# Antibody variants against an ArnR1-like winged helix-turn-helix protein

The target was the ArnR1-like winged helix-turn-helix domain-containing protein from Methanosarcinaceae.

Target sequence: MIHLGGINIKRRSKTDIAEEILKVAMNGANKTHIVNEANINFNIASRYLEMLNEKELIKHENGFFITTDKGKIFHGIAKELKL

Starting antibody Fv: VH: EVQLVESGGGLVQPGGSLRLSCAASGFTLSDFETNWVRQAPGKGLEWVGEIEAGNPSPTTHYAESVKGRFTISRDDSKNSLYLQMNSLKTEDTAVYYCARDEIPSSSDSDSDEDNVPWGQGTTVTVSS VL: DIVMTQTPLSLSVTPGQPASISCKSSQSLSLGPVFGFLNWVLQKPGQSPQRLIYEVSVRDSGVPDRFSGSGSGTDFTLKISRVEAEDVGVYYCMQDNELFTFGQGTKLEIK

Folding the sequences together gives this model.
């Protein structure tokens, strides 16, 4: 059933999704790029981007998103804690 | 008005089957992850399973206690979530709730879509 | 699965006195110190559960300011500064970072 070859599709947590968005936007990205790279739908991406912007982890100017210095630090911390 | 309403509970014998429904209004179910949660008499809240957002083939996940016996599905034309329960056991006796997985809202979080209250639940009694 | 552990499981409080409930998760629920996917849910006697606090510390509409949430990472706390009779019920911490998982519940009673 699900153990053939030992490959399981892992469900992503909300913190995993937020971290991926911060990673994609490190050097700037529009929403379409984030949707495609983070593999989420447009409505969900909008909610995450608004939350990340409110928390000052991402900047938003005219449809362009870029991870802030604060967001880069938090991305690094989250990645370290998963190890 | 944003709400979730559970129905379809009842009395059933061990080994029997029952289908629960959860009707959503005020938002589109397929945009969100949605969960079934249950509470046995006098016990705490227990997660039963979830269905992920999206179409046409949303992934489902189940608690080990119900895996293989329960199936979650969604009918987008009715904006409704279902829990098909087969091979019921007395330990499945509980009030069943559906609950929407919440994602943090925008800076203007006064929208009813940002908070969906739990419904009244629907009671399933599995008894000889 | 993320395991949620509440302490205490039962709490008996004189009206007007504070109460504190601890919740520990088996995995981090936070993206740094800024926010986390930790909620507090109250089930009053004979009622459905209702959310009180989301994102660790944000009160839902209509929730009195005597309720406060705090914490980060794996350690979270709900405080009630002055317990009132209407606060009786069972309090659950619940994580929604990965699926839903609940603590065992803390039954709050008035002595």

All structures, gains, losses and neutral effects described here were computed, not measured.

## Light-chain loops and the contacts at Lys14 and Asn43

The first variant, L:Leu31 to Lys with L:Leu99 to Met, was superior to the start by the score and became the parent sequence. (H: and L: mark the antibody's heavy and light chains, target residues have no prefix, and each chain is numbered sequentially.) In CDR-L1, leucine had rested against Ala78, whereas lysine only grazed Thr15. In CDR-L3, methionine made less contact with Arg11 than leucine had, but H:Glu50 and L:Glu98 now packed against that arginine. Some packing at Phe74 and Thr15 was lost, so the contacts did not clearly explain the gain.

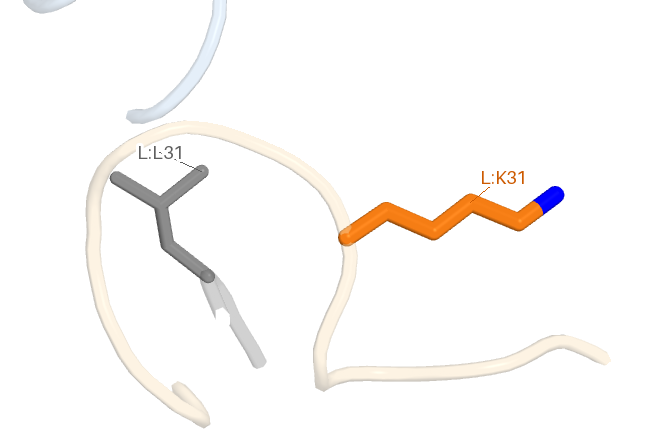
L:Leu31 to Lys, with the old binder laid onto the new pose, the old side chain gray, the new one orange and no target residue (blue in other close-ups) near enough to draw. Dashes in these pictures mark polar contacts in a single prediction; only those that persist from model to model count as bonds in the text.

Predicted affinity decreased with H:Asp31 to Thr and H:Asp101 to Gly. In CDR-H1, threonine stayed against Asn43 but lost the hydrogen bonds to Asn41 and Asn43. In CDR-H3, glycine removed a salt bridge to Lys14 and may have loosened the loop. The pose also shifted, and either substitution could have been responsible.

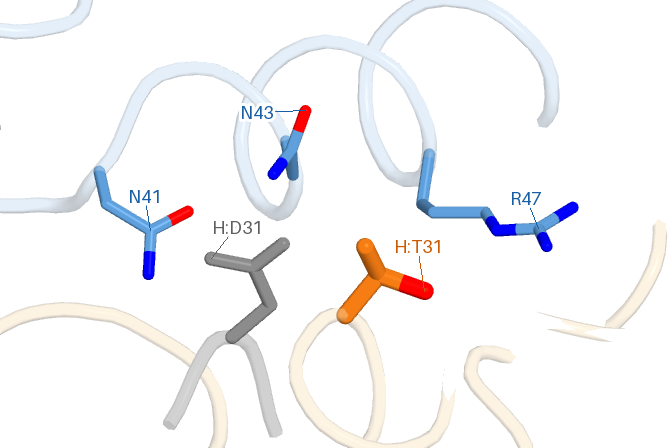
H:Asp31 to Thr beside Asn41, Asn43 and Arg47.

Combining H:Ser105 to Pro with L:Asp96 to Glu was expected to hurt. The CDR-H3 serine had hydrogen-bonded to the target's Glu50, while proline, which has no donor, made no lasting contact. The longer acid in CDR-L3 kept both the salt bridge and the backbone hydrogen bond to Lys14. Elsewhere, H:Ser107 lost its bond to Glu50 and L:Glu55 its salt bridge to Lys55, suggesting a cost in polar contacts along that helix.

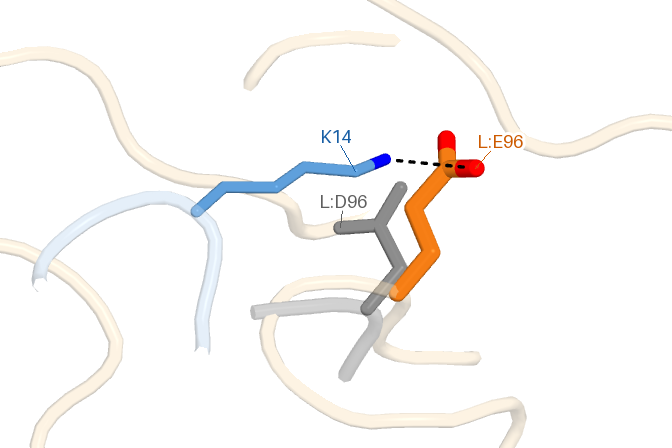
L:Asp96 to Glu next to Lys14.

The variant carrying H:Asp31 to Phe and L:Phe35 to Tyr was far inferior by the score. In the parent sequence, the aspartate bonded to Asn41 and Asn43, and the CDR-L1 phenylalanine lay against Met51, Lys55 and Leu57. No reliable pose emerged for the variant, so lost hydrogen bonding and a poorly accommodated hydroxyl remained only possible explanations.

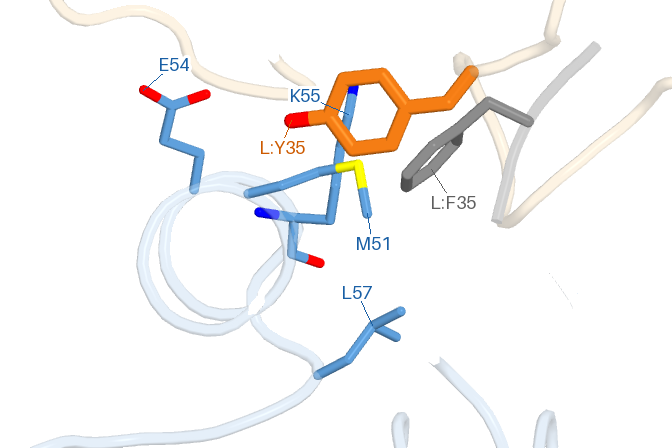
L:Phe35 to Tyr, laid onto the earlier pose, with Met51, Glu54, Lys55 and Leu57.

## The helix from Ile44 to Lys55

H:Asp31 to Tyr together with H:Ile103 to Pro was expected to give a weaker binder. Tyrosine retained the backbone hydrogen bond to Asn41 but gave up Asn43. In CDR-H3, isoleucine had covered Ile44, Arg47 and Tyr48, and proline no longer reached Tyr48. H:Pro104 took up that contact and the nearby serines rearranged their hydrogen bonds, apparently without making up the loss.

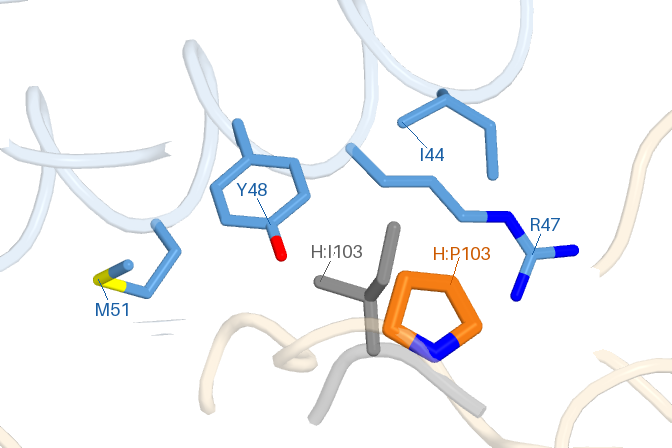
H:Ile103 to Pro among Ile44, Arg47, Tyr48 and Met51.

With H:Asn55 to Thr and H:Ser105 to Lys, predicted affinity decreased. Neither residue at the CDR-H2 position engaged the target steadily. Lysine replaced serine's hydrogen bond to Glu50 with a salt bridge, but H:Ser106 and H:Ser107 lost their bonds to Glu54 and Glu50. A small side chain may have suited this serine network better than a long, complementary charge.

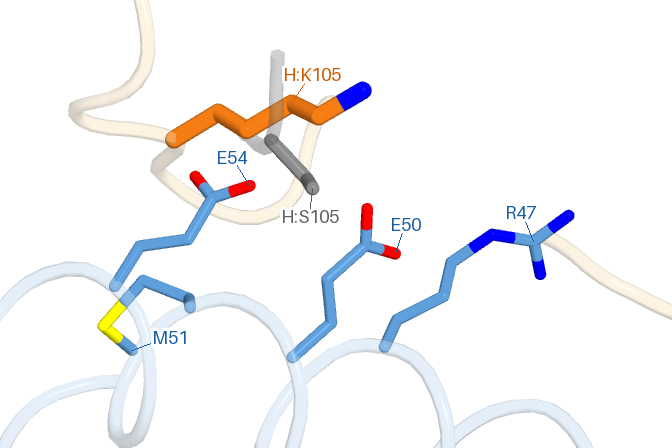
H:Ser105 to Lys facing Arg47, Glu50, Met51 and Glu54.

L:Glu55 to Met and L:Asp96 to Gln were together expected to hurt greatly. These acids, in CDR-L2 and CDR-L3, had formed salt bridges with Lys55 and Lys14, respectively. Neutral replacements cannot do so, which offered a plausible explanation, although the variant could not be placed on the target with confidence.

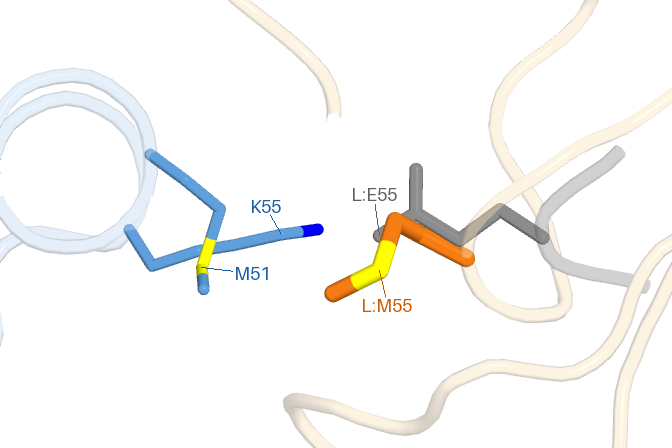
L:Glu55 to Met near Met51 and Lys55.

## The segment from Arg11 to Thr15

For H:Glu33 to Arg with L:Met99 to Leu, predicted affinity increased greatly, and this variant became the parent sequence. The CDR-H1 glutamate had formed a salt bridge with Arg11. Arginine instead put a like charge near Arg11 and donated a hydrogen bond to the Arg12 backbone. The restored leucine packed against Arg11, L:Glu98 gained a salt bridge to it, and H:Asp31 and H:Phe32 settled against Asn41 and Ile44. These gains may have outweighed the repulsion, but neither substitution was tested alone.

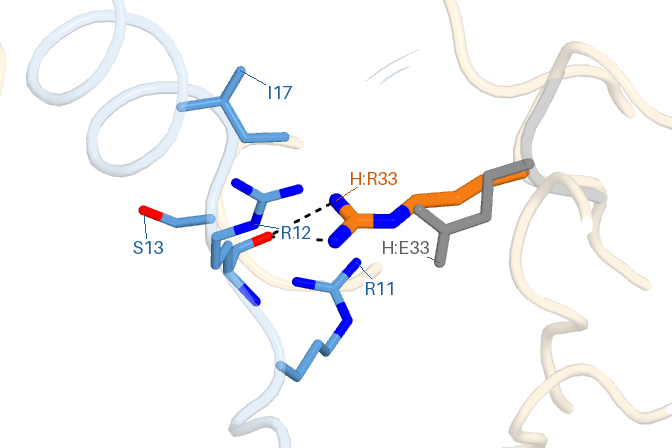
H:Glu33 to Arg with Arg11, Arg12, Ser13 and Ile17.

A variant with L:Glu55 to Gln and L:Asn97 to Leu was expected to be a much weaker binder. Glutamine removed the charge that had paired with Lys55. The CDR-L3 asparagine had hydrogen-bonded to Thr15 and to the backbone of Lys14 and Thr15, a role that leucine's side chain cannot fill. Those losses were likely contributors, though the new pose was too uncertain to interpret.

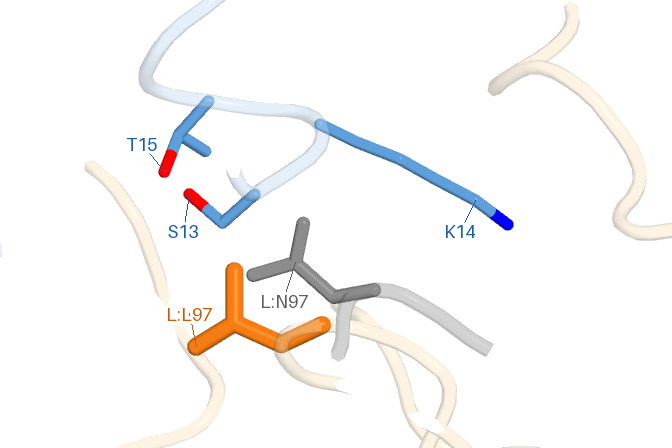
L:Asn97 to Leu beside Ser13, Lys14 and Thr15.

By the score, H:Glu52 to Tyr with L:Leu99 to Trp was far inferior. The CDR-H2 position stayed at the fringe of Arg11, with tyrosine also brushing Arg12, and tryptophan lay against Arg11 as leucine had. CDR-H1 lost packing at Asn41 and Ile44. Added bulk and the removal of an acid beside this basic loop may have mattered, but the contacts explained little of so large a drop.

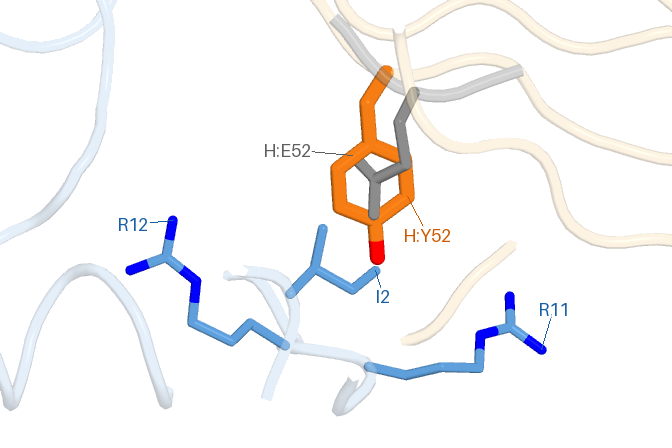
H:Glu52 to Tyr near Ile2, Arg11 and Arg12.

## Packing around Lys14, Arg47 and Met51

Predicted affinity was essentially unchanged by H:Phe32 to Tyr and L:Phe37 to Trp, and the parent sequence was retained. Tyrosine preserved the packing against Ile44 and Arg47 and added a hydrogen bond to Arg47. Tryptophan preserved that against Lys14 and Met51 and added a bond to Thr15. The new bonds may merely have replaced bonds to water.

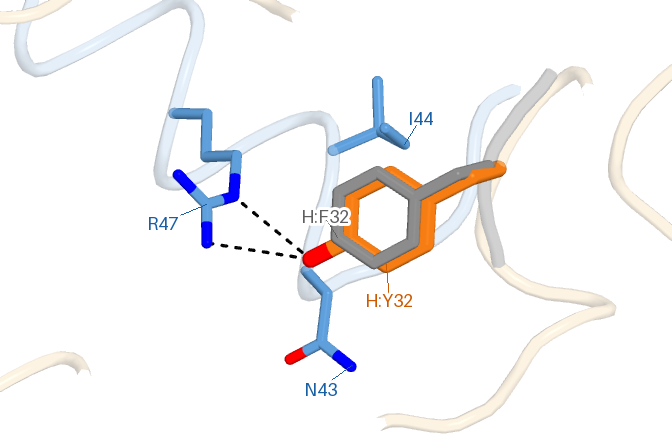
H:Phe32 to Tyr alongside Asn43, Ile44 and Arg47.

H:Asp101 to Glu and H:Pro104 to Asp were jointly expected to help, and both entered the parent sequence. H:Asp101 had paired with Lys14, while the longer glutamate formed a salt bridge with Arg11 and still lay against Lys14. H:Asp104 largely gave up proline's contact with Met51, and the light chain lost backbone hydrogen bonds to Lys14 and Lys55. Better charge compensation around Arg11, close to H:Arg33, was one possible source of the gain.

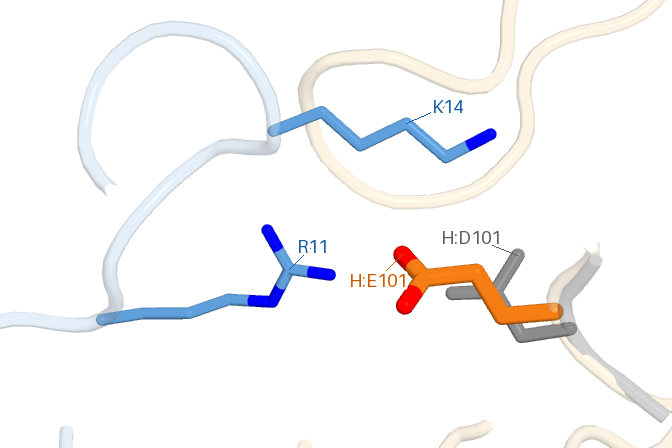
H:Asp101 to Glu with Arg11 and Lys14.

The pairing of H:Phe32 to Leu and L:Lys31 to Val was inferior by the score. Leucine kept the contact with Arg47 but not the ring's reach to Ile44, and H:Asp31 lost its packing against Asn41. Valine exchanged lysine's contact with Thr15 for Phe74, Ile77 and Ala78. This added hydrophobic contact either offered little or was outweighed by the losses in CDR-H1.

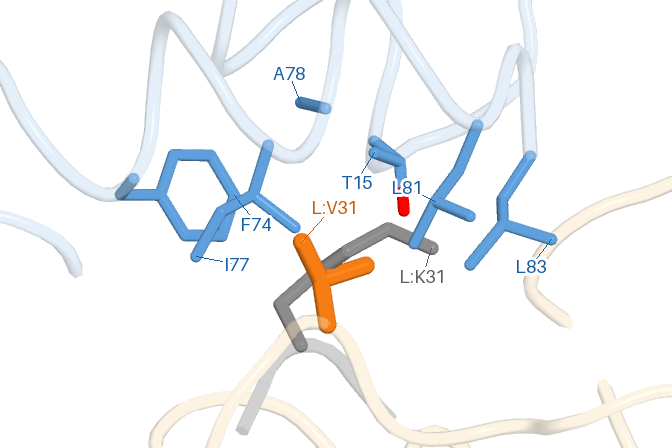
L:Lys31 to Val with Thr15, Phe74, Ile77 and Ala78.

Predicted affinity decreased when H:Ile103 to Val was combined with L:Leu99 to Trp. Both positions kept their partners: Arg47 and Tyr48 for valine, and Arg11 for tryptophan. L:Glu98 lost its salt bridge to Arg11, although backbone hydrogen bonds appeared elsewhere. Valine may have filled its site less fully, or tryptophan may have crowded the acids around Arg11.

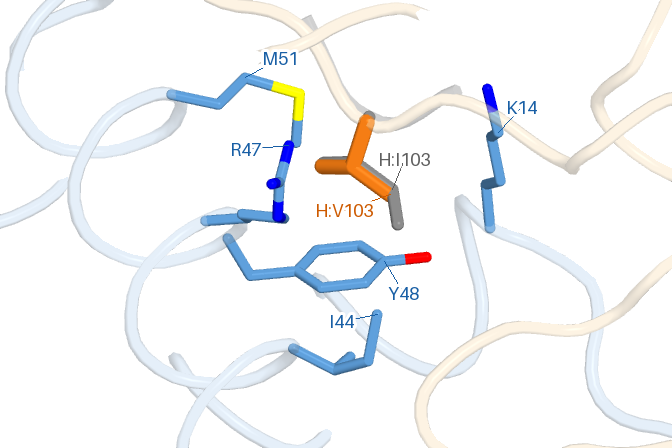
H:Ile103 to Val among Lys14, Ile44, Arg47, Tyr48 and Met51.

H:Ser105 to Phe with H:Ser109 to Lys was expected to yield a weaker binder. H:Ser105 had touched both Glu50 and Met51, while phenylalanine kept only Met51, perhaps because its ring was poorly suited to the acidic neighbour. Position H:109 made no steady contact before or after, so any effect there was probably indirect.

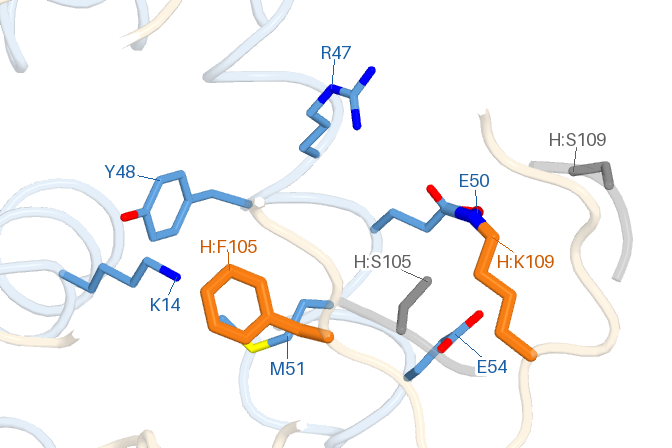
H:Ser105 to Phe and H:Ser109 to Lys, with Arg47, Glu50, Met51 and Glu54 among the target residues drawn.

## The interface as a whole

The best design was far superior to the start by the score and had a confidently predicted interface. It differed from the start in carrying H:Arg33, H:Glu101, H:Asp104 and L:Lys31.

Its sequence: VH: EVQLVESGGGLVQPGGSLRLSCAASGFTLSDFRTNWVRQAPGKGLEWVGEIEAGNPSPTTHYAESVKGRFTISRDDSKNSLYLQMNSLKTEDTAVYYCAREEIDSSSDSDSDEDNVPWGQGTTVTVSS VL: DIVMTQTPLSLSVTPGQPASISCKSSQSLSKGPVFGFLNWVLQKPGQSPQRLIYEVSVRDSGVPDRFSGSGSGTDFTLKISRVEAEDVGVYYCMQDNELFTFGQGTKLEIK

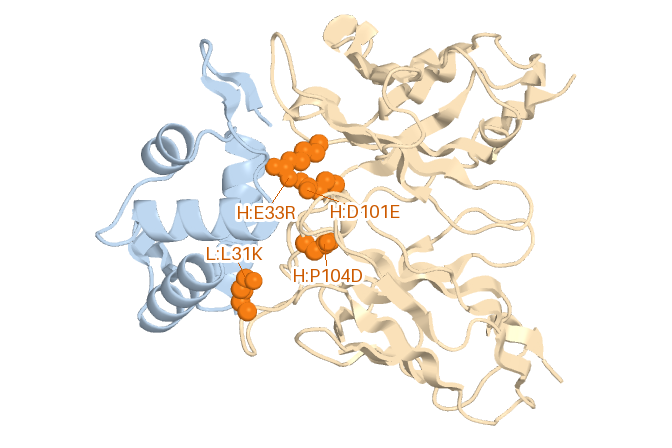
The final complex, with the target pale blue, the binder pale orange and the side chains that differ from the start as orange spheres.

The predictions favored acids facing the target's basic residues: H:Glu50, H:Glu101 and L:Glu98 at Arg11, L:Asp96 at Lys14, H:Asp114 at Arg47 and L:Glu55 at Lys55. They also favored hydrogen bonds to the target backbone from H:Arg33 and L:Asn97, and small polar side chains at H:Asp31 and H:Ser105. Packing was carried by aromatic rings at H:32, L:35 and L:37, with H:Ile103 against Arg47 and Tyr48, and L:Leu99 against Arg11.

Because substitutions came in pairs, preferences at single positions remained inferences. The largest predicted losses came in variants that neutralized L:Glu55 while replacing L:Asp96 or L:Asn97, or that paired H:Phe31 with L:Tyr35, or H:Tyr52 with L:Trp99. The predictions also favored avoiding tryptophan at L:99 with either partner tried, glycine at H:101, smaller residues at H:32 and H:103, and proline or bulky side chains at H:105.